Side-chain replacements in an antibody Fv modelled against a Campbellbacteria diphosphohydrolase domain

The target is the dATP/dGTP diphosphohydrolase N-terminal domain-containing protein of Candidatus Campbellbacteria, possibly represented here by a single domain.

Target sequence: MERYQYARAVEKMMEAIPKEIGERKFHSEKHAYACSAEEKYAHCKYLLNNVLSLFDIGKKEKASRHLAFAQALLWTQSKFSIKELMEANMPDEAEFSEYK

Starting Fv: VH: EVQLQQSGAELVRPGALVKLSCKASGFTITSYDIHWVKQRPEQGLELIGWIVPRYGKTIYDPKFQDKASITADTSSNTAYLQLSSLTSEDTAVYYCARPQNGYLAYWGQGTTLTVSS VL: DIKMTQSPSSMSASLGESVTITCKASRDIVDMLSWYQQKPWKSPKTLIYYASKLADGVPSRFSGSGSGQDYSLTISSLESDDTATYYCLQTFKNPWTFGSGTKLELK

Folding the sequences together gives this model.
């Protein structure tokens, strides 16, 4: 993915998170079933806020992992289907050709 | 509340070195990039570079690479801009800024640097 | 480096009018552009990001448009408080570059 694709995906994911939720990291030992929806959204904001920063320092794989984890959390919160997540990561003109 | 508080105005001689500070509150700088922007009255805004404290990386606009040194002290939650070999071209207001969502969302109040012989 | 050509360099307008400021990039920057307002003696403030998205707390009379290389900021229903210098910034590629600025004065 190019920088603009990460930027678009991040913005789309951010739009699905309630604005009043501040960013917050998970505790490393806490399991998902012990996390509230607010905590999951807060961690999504933390991950998403780091995607472009990681890309810009040449850590593209880590940027992708941050985006993917945030997307998985939002999927578990019923904000997106898998199809919608795949589309969010693709170029406008090639929705299904590059990211199957 | 997110705030960036910058150090006070500086009056320095040519050839000197100066270190400007940008103290963050309402967030930790280990979680965000801090950008530095130069503004001369007739030249508009110029990005100097930024620091990614979490990964110990600093990125510079090539024209500032030999002029500027950007650092951070995570224990004091403060970023720094050091300028060396000062000339009249360095007379400007210097801003620090924090990005959010791919734009410079929060700005410090600016520090005026005057280089005078 | 990506050059941002901003125009006009200055303008005057009357209260209640609508004005448009433009930025042209030296290459396609794919909407990776933001607009900033700087009032006299103050730090810049974000108006628009990703070419057309309104930053939080910014009145809807500010709007951004454009794509590819050509972008515009439109300010409708001008108020005296809109006296400021306006800058665009591209964040498509390092080094990030600002437009040269547009000074807006109300008559």
């Amino acid at each position: 993915m190019e920088r603009y694709q990460y930027a678009r995906a991040v913005e789309k994911m951010m739009e699905a998170i309630p604005k009043e939720i501040g960013e917050r990291k998970f505790h490393s030992e806490k399991h998902a079933y012990a996390c509230s929806a607010e905590e999951k959204y807060a961690h999504c904001k933390y991950l998403l806020n780091n995607v472009l920063s990681l890309f810009d320092i040449g850590k593209k794989e880590k940027a992708s992992r941050h985006l993917a984890f945030a997307q998985a959390l939002l999927w578990t919160q019923s904000k997106f289907s898998i199809k919608e997540l795949m589309e969010a990561n693709m170029p406008d003109e090639a929705e299904f050709s590059e990211y199957k | 509340e997110v705030q960036l508080q910058q150090s006070g105005a500086e009056l320095v001689r040519p050839g000197a070195l100066v270190k400007l500070s940008c103290k963050a509150s309402g967030f930790t700088i280990t979680s965000y990039d801090i950008h530095w922007v130069k503004q001369r009255p007739e030249q508009g805004l110029e990005l100097i570079g930024w620091i990614v404290p979490r990964y110990g990386k600093t990125i510079y606009d090539p024209k500032f690479q030999d002029k500027a040194s950007i650092t951070a002290d995570t224990s004091s939650n403060t970023a720094y801009l050091q300028l060396s070999s000062l000339t009249s071209e360095d007379t400007a207001v210097y801003y620090c800024a924090r990005p959010q969502n791919g734009y410079l969302a929060y700005w410090g109040q600016g520090t005026t640097l005057t280089v005078s012989s | 480096d990506i050059k941002m050509t901003q125009s006009p360099s200055s303008m005057s307008a009357s209260l209640g009018e609508s004005v448009t400021i433009t930025c042209k990039a030296s290459r396609d920057i794919v909407d990776m552009l933001s607009w900033y307002q700087q009032k006299p003696w103050k730090s810049p403030k974000t108006l628009i990001y990703y070419a057309s998205k309104l930053a939080d707390g910014v009145p809807s009379r500010f709007s951004g448009s454009g794509s590819g290389q050509d972008y515009s900021l439109t300010i409708s229903s001008l108020e005296s408080d809109d006296t400021a210098t306006y800058y665009c910034l591209q964040t498509f590629k390092n080094p990030w570059t600002f437009g040269s600025g547009t000074k807006l004065e109300l008559k």

The site is largely helical. The light chain meets the target from Arg3 to Lys19, while the heavy chain covers target Glu23 and the stretch from Tyr46 to Lys62. Numbering is sequential along each chain, and residues not marked heavy or light belong to the target. All structures and binding outcomes are computed predictions, not measurements. Each step modifies the parent sequence, the best design up to that point.

1. With heavy Tyr32→His/Tyr55→Phe in place, the target is predicted to be engaged about as well as by the parent sequence, which is retained. In CDR-H1, heavy His32 only grazes Glu23 and Asn49, where tyrosine packed on both and hydrogen-bonded to Glu23. In CDR-H2, heavy Phe55 keeps Leu54 and Ile57 but trades Lys59 and Lys62 for Asn50. Neither hydroxyl seems essential, although the two effects could offset each other.

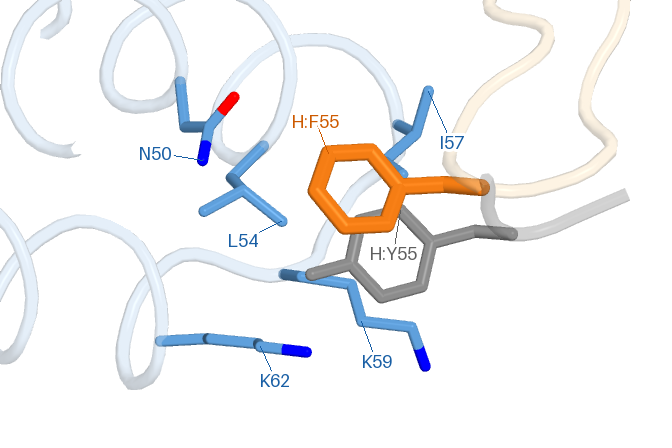
Heavy Tyr55→Phe near target Asn50, Leu54, Ile57, Lys59 and Lys62, with the old side chain gray, the new one orange and the target residues blue. In every panel, a dashed line is a polar contact in that particular model; only those that persist from model to model count as bonds in the text.

2. The complex bearing heavy Tyr32→Lys is predicted to be tighter, and the variant becomes the parent sequence. A salt bridge to Glu23 replaces the tyrosine's hydrogen bond and packing. Elsewhere, heavy Ile59 gains contact with Asp56 and heavy Tyr55 stops packing on Lys62. Charge pairing probably suits this loop glutamate better than a ring does.

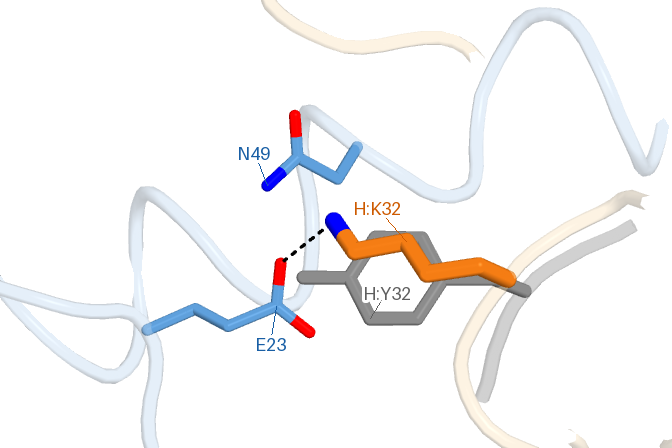
Heavy Tyr32→Lys beside target Glu23 and Asn49.

3. The light Trp96→Phe variant performs better than the parent sequence in the model and is carried forward. Both rings pack on Arg3 from CDR-L3, while light Tyr49 loses its hydrogen bond to Glu11 and light Asp56 its salt bridge to Lys19. These contacts do not explain the gain, though the smaller ring may fit more easily.

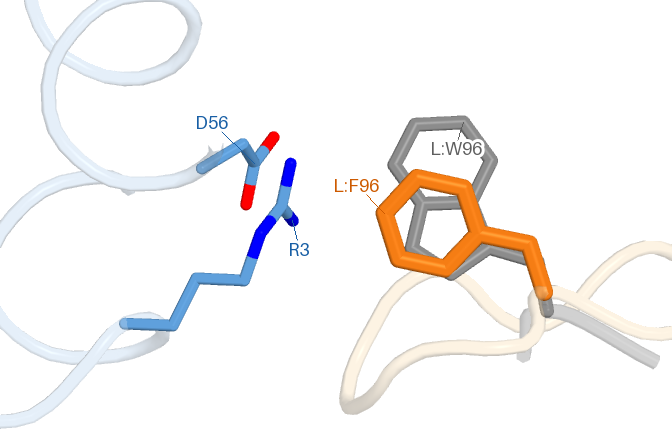
Light Trp96→Phe with target Arg3 and Asp56.

4. With heavy Lys57→Thr, predicted engagement is about unchanged, and the parent sequence stands. Either side chain packs on Ile57 from CDR-H2, suggesting that this contact needs neither length nor positive charge.

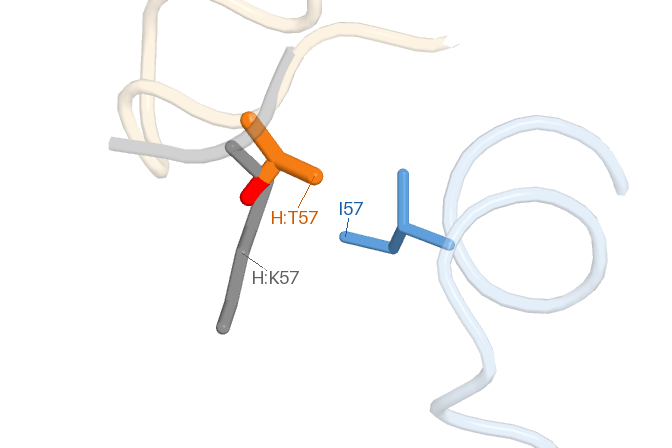
Heavy Lys57→Thr next to target Ile57.

5. The complex bearing heavy Asn101→Tyr/light Phe92→Tyr is predicted to be looser, and the pair is discarded. In CDR-H3, heavy Asn101 hardly reached Met14 and Asn49, whereas tyrosine packs on Glu11 and Met14. Light residue 92 stays on Tyr4, but heavy Tyr55 loses its packing on Lys59 and a hydrogen bond to Lys62. Added bulk may shift the pose, though neither replacement can be blamed alone.

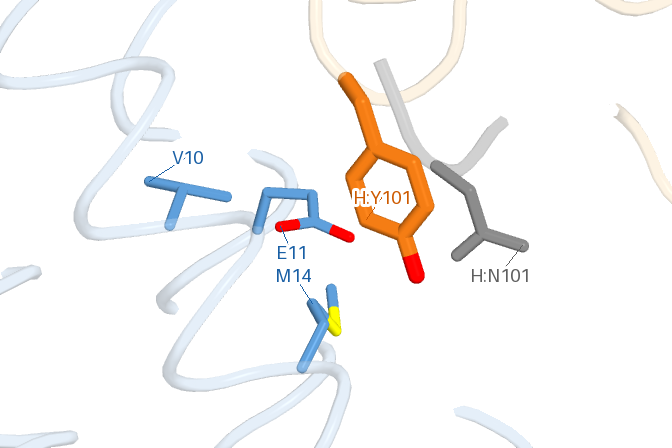
Heavy Asn101→Tyr near target Val10, Glu11 and Met14, with the old binder superimposed on the new pose.

6. The light Val30→Phe variant is computed to perform on par with the parent sequence and is not adopted. The ring keeps this CDR-L1 position on Tyr4 and also reaches Asp92, while heavy Arg54 comes near the like-charged Lys25. There appears to be room for bulk, but a nonpolar ring offers little to a carboxylate.

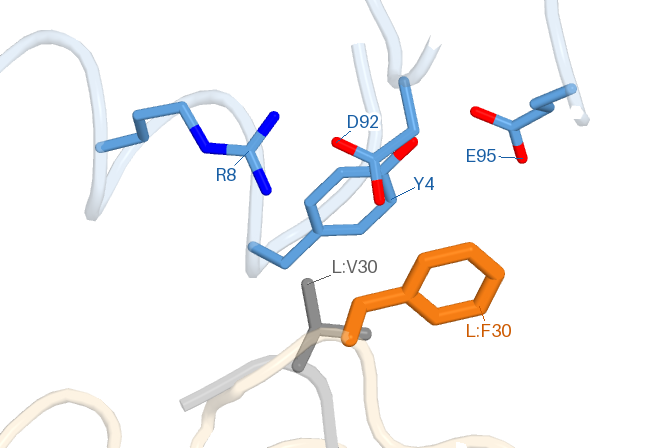
Light Val30→Phe among target Tyr4, Arg8, Asp92 and Glu95.

7. With light Phe96→Tyr, the target is predicted to be engaged less well, so phenylalanine stays. Packing on Arg3 gives way to a hydrogen bond, and heavy Ile59 leaves Ile57. The polar contacts lost in step 3 return without rescuing the design. The hydroxyl may cost more in burial and displaced packing than its bond repays.

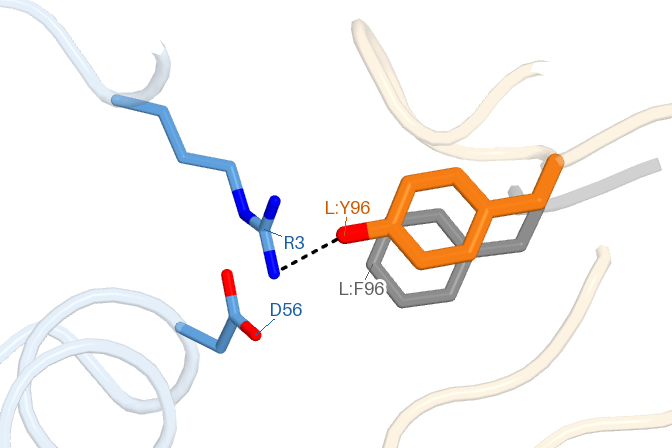
Light Phe96→Tyr with target Arg3 and Asp56.

8. The complex bearing heavy Lys57→Arg/light Thr91→Ser is modelled as about equally tight, leaving the parent sequence in place. Heavy Arg57 still packs on Ile57 and adds a hydrogen bond to its backbone, without evident benefit. Light residue 91 bonds to Arg3 through its own backbone, which plausibly explains why serine can substitute.

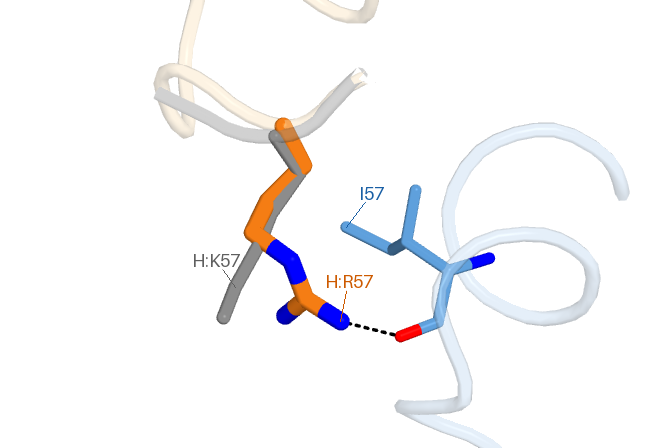
Heavy Lys57→Arg next to target Ile57.

9. The light Phe96→Ile variant performs worse in the model and is set aside. Isoleucine has no stable contact with Arg3 or any other target residue. Despite new hydrogen bonds elsewhere, heavy Trp50 loses Asp56, and heavy Ile59 loses Asp56 and Ile57. Taken together, the variants at light position 96 suggest a need for a compact, nonpolar aromatic ring.

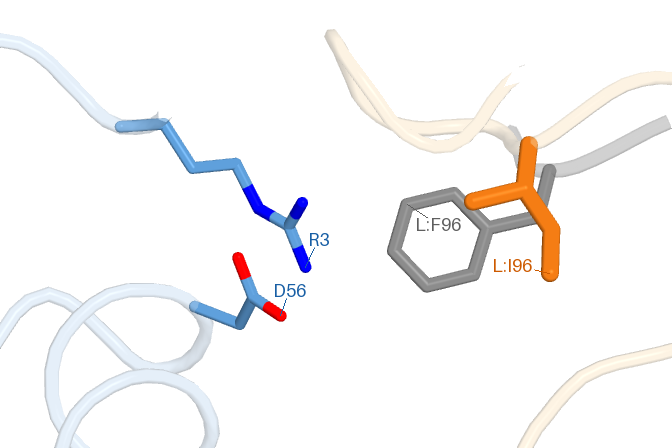
Light Phe96→Ile with target Arg3 and Asp56.

10. With heavy Val52→Asn, predicted engagement matches that of the parent sequence, which is kept. Asparagine preserves this CDR-H2 contact with Ile57 and adds a hydrogen bond to Ser53, while heavy Trp50 replaces heavy Ile59 against Ile57. The new bond may only repay the cost of stripping water from the amide.

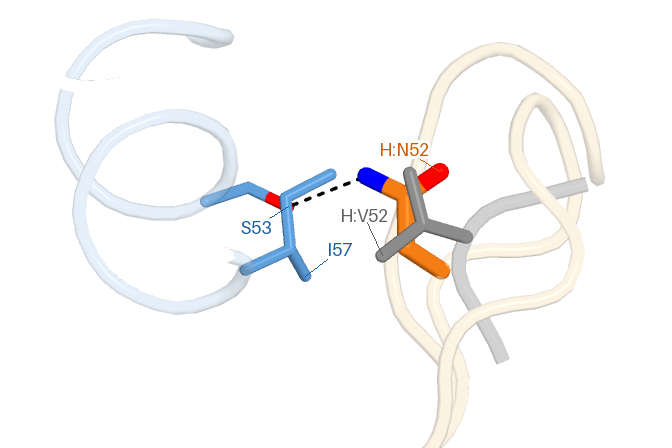
Heavy Val52→Asn beside target Ser53 and Ile57.

11. The complex bearing light Val30→Arg/Lys93→Ser is predicted to be tighter, and this becomes the parent sequence. Light Arg30 retains Tyr4, packs on Glu95 and forms salt bridges with Asp92 and Glu95. Light residue 93, in CDR-L3, makes no lasting contact in either form. Charge complementarity is the likelier cause, but the two replacements are not separated.

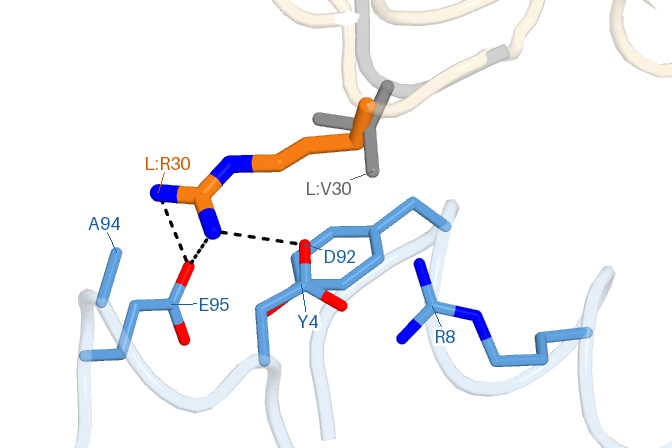
Light Val30→Arg among target Tyr4, Arg8, Asp92, Ala94 and Glu95.

12. The heavy Ile59→Thr variant is computed to perform worse and is dropped. Isoleucine packed on Asp56 and Ile57 from CDR-H2, whereas threonine holds neither. An added salt bridge from light Arg30 to Glu93 does not compensate, suggesting that nonpolar reach matters here.

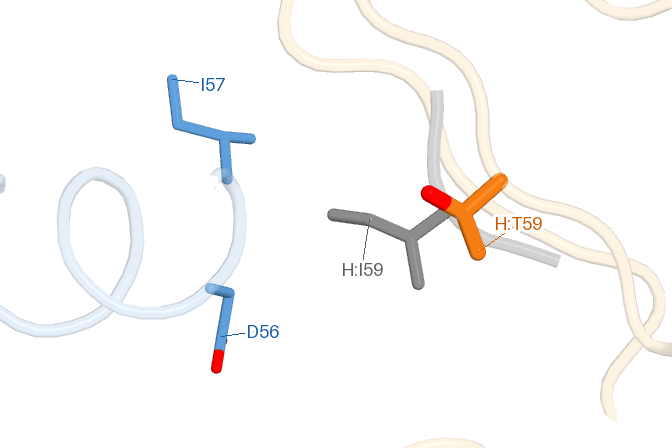
Heavy Ile59→Thr near target Asp56 and Ile57.

13. With light Met32→Asp, the target is predicted to be engaged far less well, so methionine remains. It packed on Tyr4 and Ala7 from CDR-L1, but aspartate only brushes them, and light Tyr49 no longer packs on Glu11. A short, charged side chain probably leaves this nonpolar patch poorly covered.

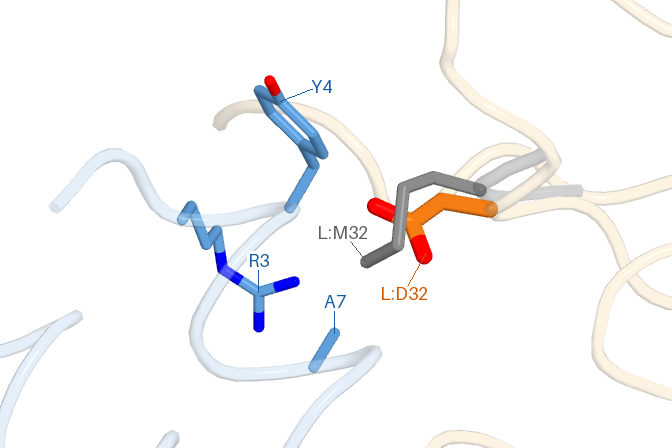
Light Met32→Asp with target Arg3, Tyr4 and Ala7.

14. The complex bearing heavy Val52→Asn, now on the newer parent sequence, is again predicted to be about as tight, and valine is kept. The Ser53 hydrogen bond and the rearrangement around Ile57 recur, while heavy Arg54 nears the like-charged Lys62. The repeat supports tolerance of either residue.

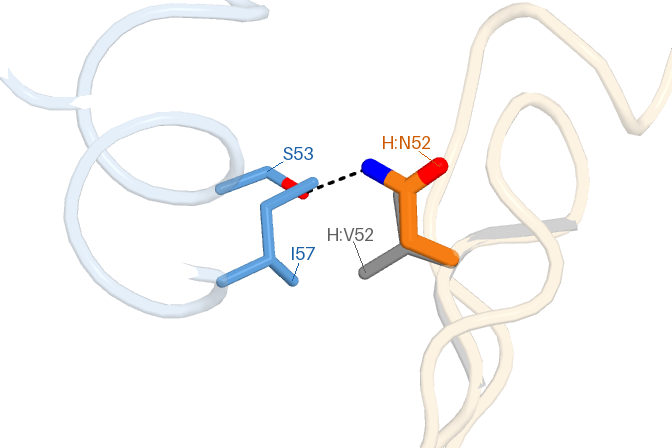
Heavy Val52→Asn beside target Ser53 and Ile57.

15. The light Arg30→Asp variant performs far worse in the model and is discarded. Packing on Tyr4 survives, but the salt bridges to Asp92 and Glu95 vanish, and the new carboxylate lies close to Glu95. Since light Ser93 is unchanged, the loss traces to light position 30, probably through repulsion replacing attraction.

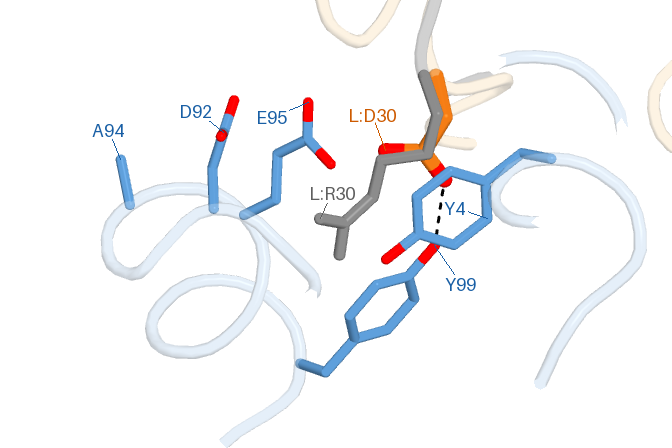
Light Arg30→Asp among target Tyr4, Asp92, Ala94, Glu95 and Tyr99.

The best design is that of step 11, carrying heavy Tyr32→Lys and light Val30→Arg/Lys93→Ser/Trp96→Phe. It is predicted to bind far better than the starting Fv, with moderate confidence in the modelled interface.

Final Fv: VH: EVQLQQSGAELVRPGALVKLSCKASGFTITSKDIHWVKQRPEQGLELIGWIVPRYGKTIYDPKFQDKASITADTSSNTAYLQLSSLTSEDTAVYYCARPQNGYLAYWGQGTTLTVSS VL: DIKMTQSPSSMSASLGESVTITCKASRDIRDMLSWYQQKPWKSPKTLIYYASKLADGVPSRFSGSGSGQDYSLTISSLESDDTATYYCLQTFSNPFTFGSGTKLELK

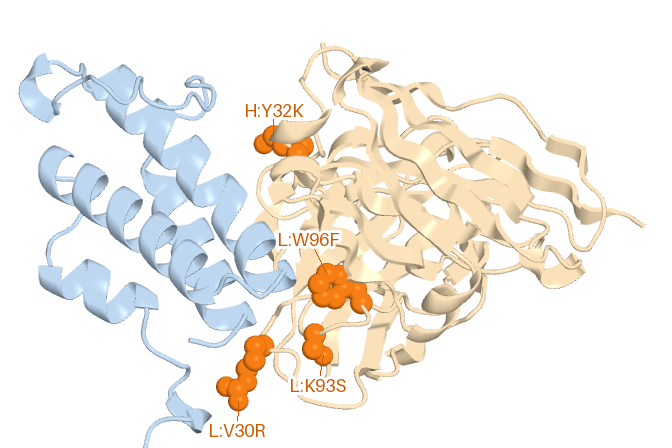
The whole final complex, with the target pale blue, the binder pale orange and the side chains that differ from the start as orange spheres.

The predictions favor positive side chains facing the target's acidic patches: heavy Lys32 at Glu23, and light Arg30 at Asp92 and Glu95. They also favor nonpolar packing by light Phe96 on Arg3, light Met32 on Tyr4 and Ala7, and heavy Ile59 on Asp56 and Ile57. Heavy positions 52 and 57 appear tolerant, and extra hydrogen bonds there bring no predicted gain. The replacements to avoid are aspartate at light 30 or 32, threonine at heavy 59, tyrosine or isoleucine at light 96, and the combination of tyrosines at heavy 101 and light 92.